# Interface mutations in a minibinder against serine acetyltransferase

The target was a serine acetyltransferase from Bacillota, possibly a single domain of it: MKLFKIINQEIRTNKKINITKKFYILLTTPSKQVIVLYRWAKCFHNNGHKKISTLLLNKIIKDFGSYISVKSQIGIDVSFRHVNGVVIGEGVKIGNRVTIYQQVTLGGRNLGDSAKGNYPIVNDGVTIFAGAKIIGPITIGENSVVGANSVVNRDVPANTVVAGIPAKIINRINKK

The starting design was a minibinder of 75 residues: SDEPEASVREAFRSLGPGFSDEEFERVAAKIRVMLEASGYSEEEIEEFLAFFRAMFQILGNNAETLEEAVFFMLQ

Structure prediction before any mutation:
Amino acid sequence: MKLFKIINQEIRTNKKINITKKFYILLTTPSKQVIVLYRWAKCFHNNGHKKISTLLLNKIIKDFGSYISVKSQIGIDVSFRHVNGVVIGEGVKIGNRVTIYQQVTLGGRNLGDSAKGNYPIVNDGVTIFAGAKIIGPITIGENSVVGANSVVNRDVPANTVVAGIPAKIINRINKK
Amino acid sequence: SDEPEASVREAFRSLGPGFSDEEFERVAAKIRVMLEASGYSEEEIEEFLAFFRAMFQILGNNAETLEEAVFFMLQ
């Protein structure tokens, strides 16, 4: 019943609702549909059902124009705002409570980089605004913000705002 | 129970390309019989059939893929 656990994890409400209502939310909420399809695809892939996994990932491409590698790792409470044109490459690691806007690219610098550990790591609570490109073996520190259309090719400290091409530190975030 | 499971697998293999919603619902009915014979509760059966209907809506009329998904869920 692993696939139902994914639905319950991603479609949470203040009140208990039946499974039929959860599937209605899934079918009508693009951001939930993308993450559930990805997690289902990963479950099928890891259990030797690679054809089904490919079909689910192809649905993400066909419906949203987004590519999310089954070999990526995505934490809980990740929000897509919005879902279109997102690329999450092989070996990319995304933490919990990360927000990803449309047209964001997370990927390695060269073919085969995930096998060499040359992939982006996005820590918890990061927000990545529309069109940002985060490329190569870099870490985005916890709670940091990546500005729209920025190109990030160097590590970003925690609680930091970066923007530009190439991205530079433009502010610090004070957490209370 | 092997006989209800074999009935479900035969029902999937009888589906042609582009099978109808009516044919899908006949397969779903056989899945219900299989789950009842295996001792699943009514709530568990309803959850399973809701998942199966969602997979049909997402994956379409691919009988082999739907069969594979059903039996993966039972493992």

The site was largely helical and hydrophobic. In the starting complex, binder helix 3 ran from target Phe4 and Ile19, across Phe23 and Trp40, to Leu55 and Lys59. Binder helix 4 covered target Leu3, Phe44, His49, Lys51 and Ile52. All structures and binding outcomes here were predicted by computer, and none was measured. Each variant was compared with its parent, the best design up to that point.

## Helix 4 and the middle of helix 3

Variant 1 changed glutamate 47 to asparagine and glutamate 68 to leucine. Glu47 had rested on target Phe4 and Ile19, while Glu68 lay against target Ile52 and hydrogen-bonded to His49. The variant was predicted to bind worse. Both new side chains kept the same neighbours, but leucine could not form the hydrogen bond, a plausible source of the loss.

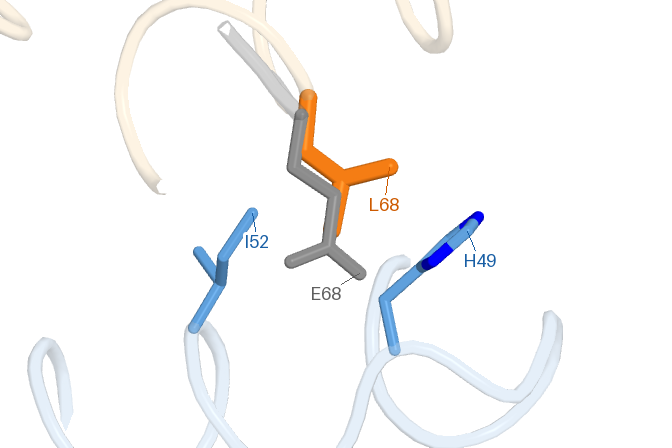
Glutamate 68 to leucine, with the old side chain in gray, the new one in orange, and target His49 and Ile52 in blue. The close-ups each come from a single predicted structure, whose polar contacts are dashed; the description keeps to bonds found in a majority of the models.

Variant 2 combined alanine 54 to tyrosine with phenylalanine 72 to alanine. Ala54 had touched only target Phe23, whereas Phe72 spanned target Leu3, Cys43, Phe44, Asn47 and His49. Predicted affinity was higher, and this variant became the parent. Tyr54 reached target Phe23, Leu26, Leu27 and Trp40 and hydrogen-bonded to Gln33, while Ala72 retained only target Phe44 and His49. The tyrosine probably filled a hydrophobic hollow with a polar rim, although neither mutation was tested alone.

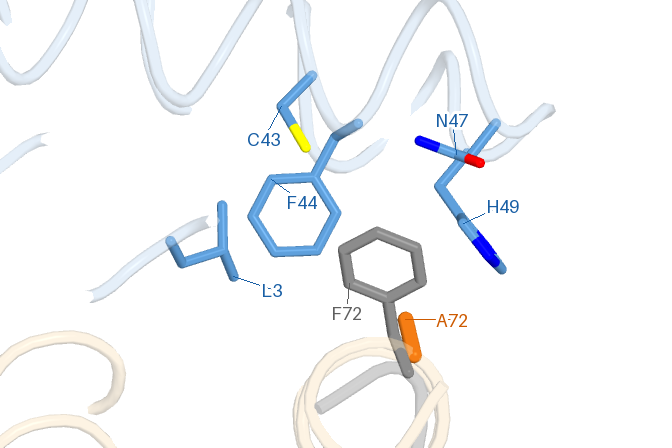
Phenylalanine 72 to alanine, beside target Leu3, Cys43, Phe44, Asn47 and His49.

In variant 3, tyrosine 54 to alanine removed that ring, and leucine 59 to phenylalanine enlarged a residue lying on target Leu55. Predicted affinity was much lower. Ala54 touched target Phe23 and Trp40 but no longer reached Leu26, Leu27 or Gln33, and Phe59 met target Leu55 and Leu56. This was consistent with an important role for the tyrosine, though the added bulk at position 59 may also have been costly.

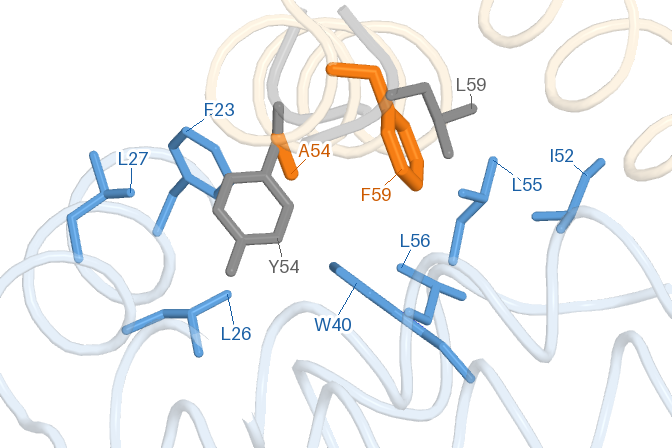
Tyrosine 54 to alanine and leucine 59 to phenylalanine, with target residues including Phe23, Leu27, Trp40 and Leu55.

Variant 4 carried glutamate 68 to isoleucine and alanine 69 to histidine. Glu68 had been bonded to target His49, and Ala69 only grazed target Phe44 and Ile52. The pair was predicted to bind far worse. Both new residues contacted target Ile52, but position 68 lost His49, and binder Thr65 lost a hydrogen bond to target Lys51. The missing polar contacts, or crowding by the histidine, could have been responsible.

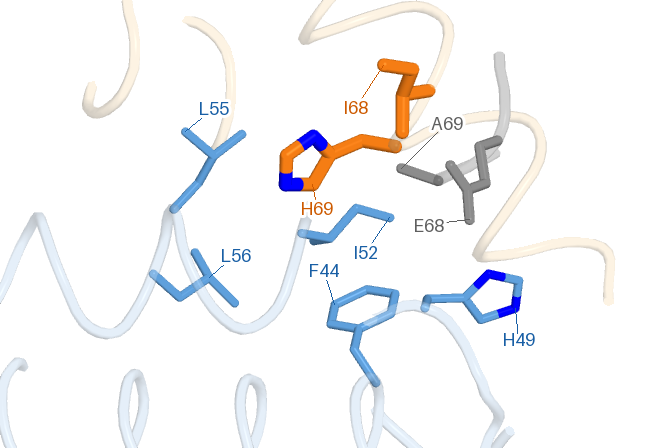
Glutamate 68 to isoleucine and alanine 69 to histidine, near target Phe44, His49 and Ile52.

## The flanks at target Ile19, His49 and Lys51

Variant 5 changed glutamate 47 to valine, beside target Phe4 and Ile19, and asparagine 62 to glutamate, in a loop that just brushed target Lys51. Predicted binding was essentially unchanged, and the parent was kept. Val47 added target Thr20 to its neighbours, and Glu62 formed a salt bridge with target Lys51. Small losses of packing along helix 3 may have offset these gains, and exposed salt bridges often contribute little.

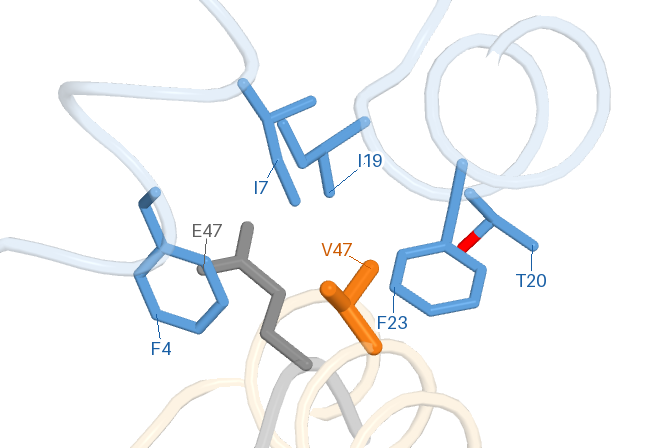
Glutamate 47 to valine, with target Phe4, Ile7, Ile19, Thr20 and Phe23.

Glutamate 46 to phenylalanine and glutamate 68 to asparagine made up variant 6. Glu46 had scarcely reached target Ile19, while Glu68 engaged target His49 and Ile52. Predicted affinity fell sharply. The binder shifted on the target, Phe46 gained no firm contact, and the hydrogen bonds to target His49 and Lys51 disappeared. Asparagine is shorter than glutamate and uncharged, so polarity alone may not have sufficed at position 68.

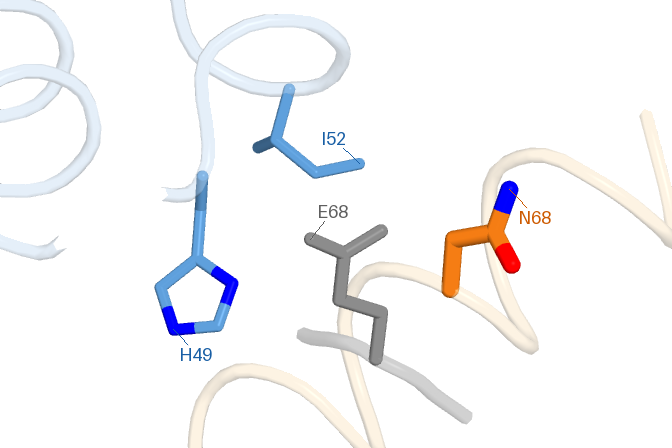
Glutamate 68 to asparagine, opposite target His49 and Ile52.

Variant 7 paired glutamate 47 to tyrosine, at the contact with target Phe4 and Ile19, with alanine 69 to asparagine, at the fringe of target Phe44 and Ile52. It was predicted to bind about as well as the parent and was not carried forward. Tyr47 hydrogen-bonded to target Asn8 and Lys22, while Asn69 remained marginal. In helix 4, Thr65 and Glu68 lost their hydrogen bonds, but Gln75 formed one with target His49, so gains and losses may have balanced.

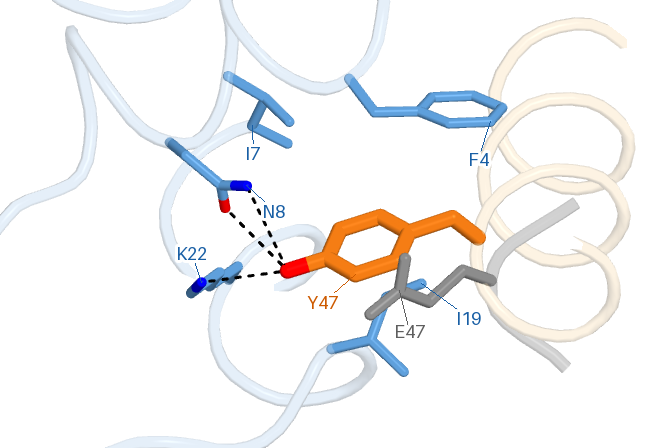
Glutamate 47 to tyrosine, among target Phe4, Ile7, Asn8, Ile19 and Lys22.

## In and around the hydrophobic centre

Variant 8 changed only phenylalanine 56 to arginine, at a helix 3 position with no stable target contact. It was predicted to bind better and became the parent. Arg56 made no stable contact either, so the interface did not explain the gain. A charged side chain may simply have suited a position outside the interface better than an aromatic ring.

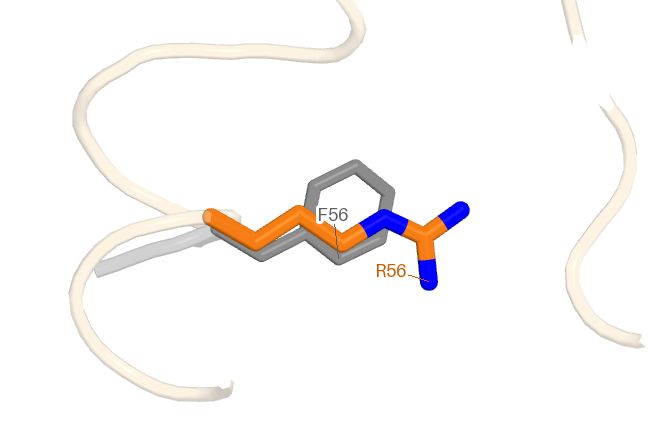
Phenylalanine 56 to arginine, with no target residue near enough to be drawn.

Variant 9 introduced alanine 28 to glycine and alanine 50 to glutamine. Ala28, in helix 2, had no lasting contact with the target, and Ala50 sat against target Ile19 and Phe23. Predicted affinity stayed about level, and neither mutation was kept. Gln50 had the same partners as alanine, suggesting that its length added little. The hydrogen bond from binder Tyr54 to target Gln33 was lost without evident cost.

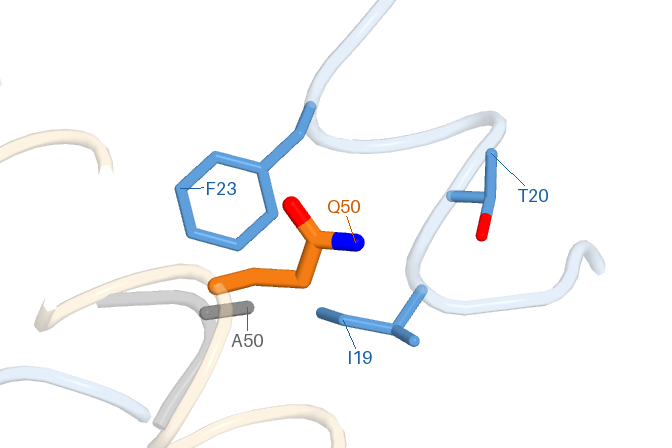
Alanine 50 to glutamine, next to target Ile19, Thr20 and Phe23.

Variant 10 altered the same contact with target Ile19 and Phe23 through a single mutation, alanine 50 to isoleucine. The prediction was similar to that for the parent, which was retained. Ile50 touched only target Phe23, and a salt bridge that binder Glu47 made with target Lys22 in this parent was lost. The branched side chain apparently found no additional surface to bury.

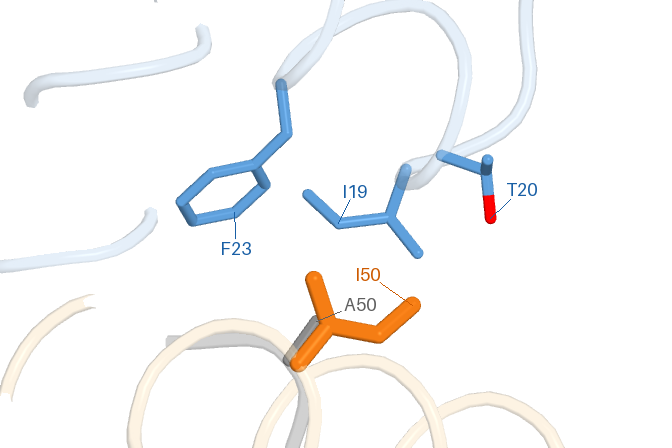
Alanine 50 to isoleucine, facing target Ile19, Thr20 and Phe23.

Variant 11 combined tyrosine 54 to histidine with methionine 73 to tryptophan. Tyr54 had lain among target Phe23, Leu26, Leu27 and Trp40, bonded to Gln33, and Met73 had touched target Leu3. Predicted affinity was lower. His54 kept the hydrophobic neighbours without the hydrogen bond, Trp73 added target Phe4, and binder Met55 lost target Phe44. Since variant 9 had tolerated both losses, the smaller, more polar histidine ring or the bulk of tryptophan seemed a likelier cause.

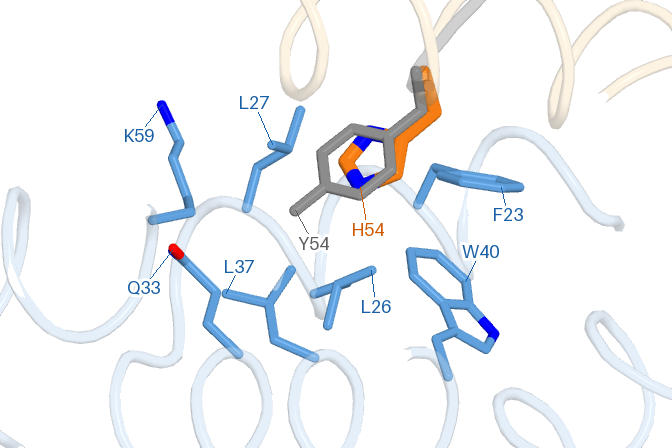
Tyrosine 54 to histidine, with target residues including Phe23, Leu26, Leu27, Gln33 and Trp40.

Variant 12 changed phenylalanine 51 to isoleucine and threonine 65 to leucine. Phe51 had contacted target Leu3, Phe4, Phe23 and Trp40, and Thr65 had hydrogen-bonded to target Lys51. This variant was predicted to bind far better and became the parent. Ile51 kept those partners and added target Ile7, while Leu65 lay against target Lys51 without the bond. Binder Tyr54 also gained target Leu37 and Lys59, and binder Ala69 settled onto target Phe44. The more compact isoleucine may have let both helices sit closer, and leucine favours a helix more than threonine does, but the two effects were not separated.

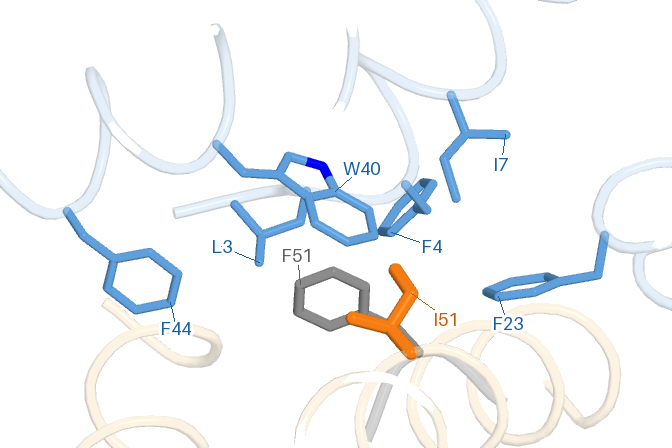
Phenylalanine 51 to isoleucine, surrounded by target Leu3, Phe4, Ile7, Phe23, Trp40 and Phe44.

## The ends of the interface helices

In variant 13, glutamate 46 to isoleucine replaced a residue that only skimmed target Ile19. Predicted binding did not change appreciably, and the parent stood. Ile46 was just as peripheral, probably too far away for its hydrophobicity to matter.

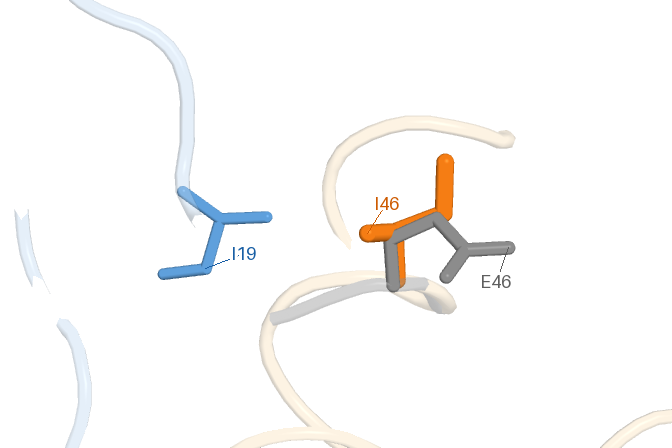
Glutamate 46 to isoleucine, near target Ile19.

Variant 14 joined glutamate 46 to leucine, at the same edge, with alanine 50 to methionine, which in this parent replaced a contact with target Phe23 alone. Predicted affinity was comparable, so neither was adopted. Leu46 remained marginal, and Met50 extended over target Ile19, Thr20 and Phe23. The salt bridge from binder Glu47 to target Lys22 was lost, possibly cancelling the extra packing.

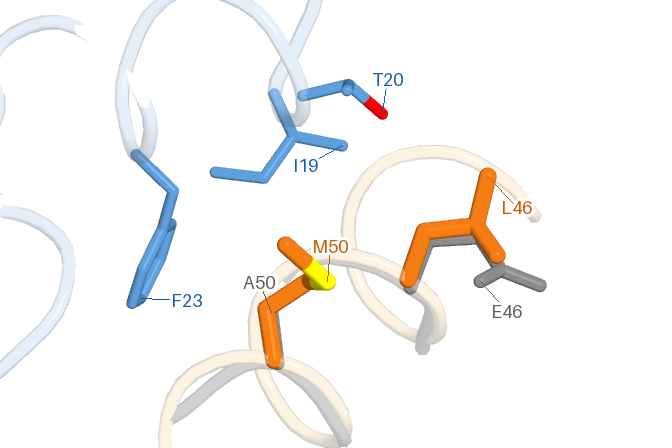
Alanine 50 to methionine and glutamate 46 to leucine, with target Ile19, Thr20 and Phe23.

Variant 15, glutamate 43 to glutamine, neutralised a residue in glancing contact with target Lys16. It was predicted to bind much like the parent and was set aside. Gln43 had no stable partner, which suggested that this position contributed little. The salt bridge to target Lys22 was again absent.

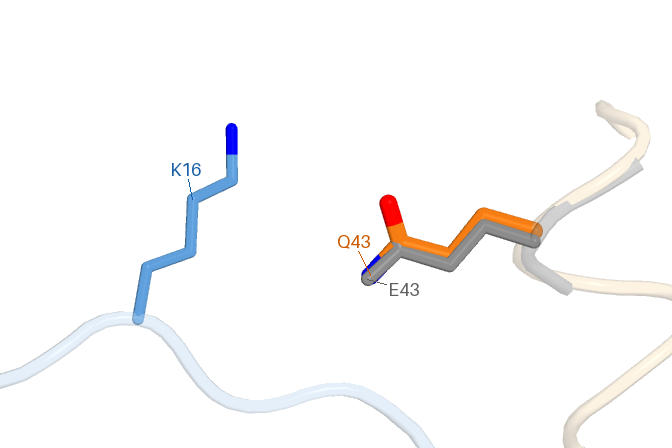
Glutamate 43 to glutamine, beside target Lys16.

Variant 16 carried glutamate 47 to lysine and leucine 59 to tyrosine. Glu47 had touched target Phe4 and Ile19 and paired with Lys22, and Leu59 had rested on target Ile52 and Leu55. The variant was predicted to bind much worse. Lys47 kept only target Phe4, and Tyr59 only target Leu55. Binder Ile51 also lost target Ile7 and Phe23. Repulsion from target Lys22, an oversized ring at position 59, or both may have disturbed the central packing.

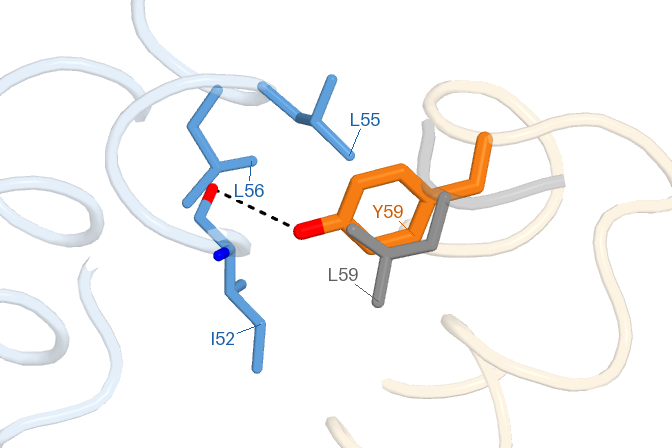
Leucine 59 to tyrosine, against target Ile52, Leu55 and Leu56.

In variant 17, glutamate 47 to aspartate shortened the partner of target Lys22, and methionine 73 to leucine altered the contact with target Leu3. Predicted affinity was lower than the parent's. Both residues kept their hydrophobic neighbours, but the salt bridge was lost. In helix 4, Ala69 left target Phe44, and Ala72 lost a backbone hydrogen bond to target Met1. Other variants had shed the salt bridge without penalty, so the helix 4 changes may have mattered more.

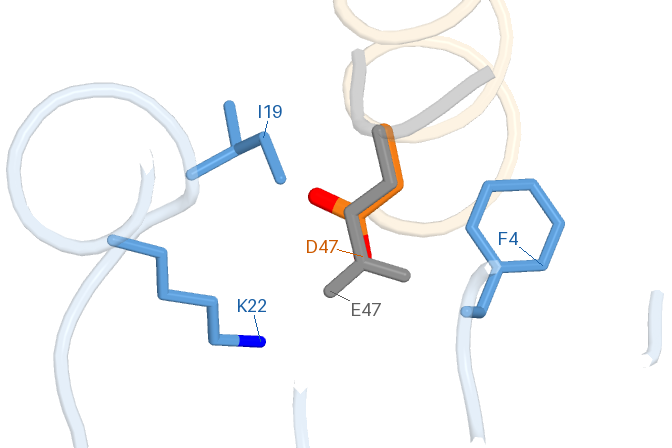
Glutamate 47 to aspartate, with target Phe4, Ile19 and Lys22.

## The whole interface

Variant 12 ranked highest overall: SDEPEASVREAFRSLGPGFSDEEFERVAAKIRVMLEASGYSEEEIEEFLAIFRYMRQILGNNAELLEEAVFAMLQ

It differed from the start by Ile51, Tyr54, Arg56, Leu65 and Ala72. It was predicted to bind far better than the starting design, and its interface was modelled with confidence.

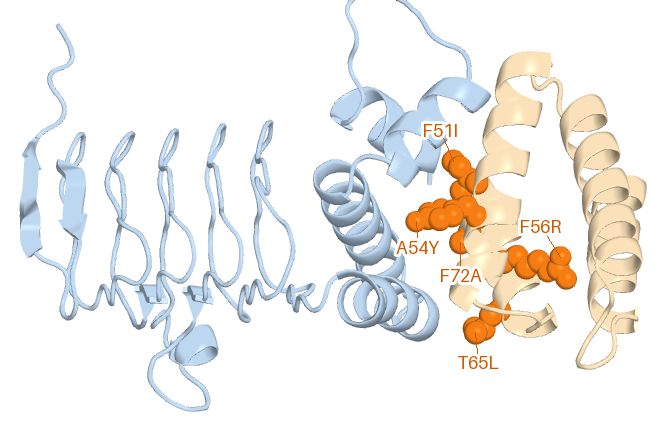
The final complex, with the target in pale blue, the binder in pale orange and the side chains that differ from the start as orange spheres.

The predictions favoured a closely fitted hydrophobic face on binder helix 3. It had a compact, branched residue at position 51 against target Leu3, Phe4 and Ile7, and tyrosine at 54 between target Phe23 and Trp40. Binder Met55, Ile58 and Leu59 extended this face toward target Leu55 and Leu56. On helix 4, the preferred design had leucine at 65, glutamate at 68 facing target His49, alanines at 69 and 72 against target Phe44, and methionine at 73. Outside the interface, arginine was favoured over phenylalanine at 56, the only gain traced to a single mutation.

Binder positions 43, 46 and 50 accepted changes with no predicted benefit, as did position 47 with valine or tyrosine. The predictions argued against replacing binder Tyr54, Glu68 or Met73, against aromatic residues at 59, and against asparagine, aspartate or lysine at 47, although each of these cautions rested on variants with paired mutations.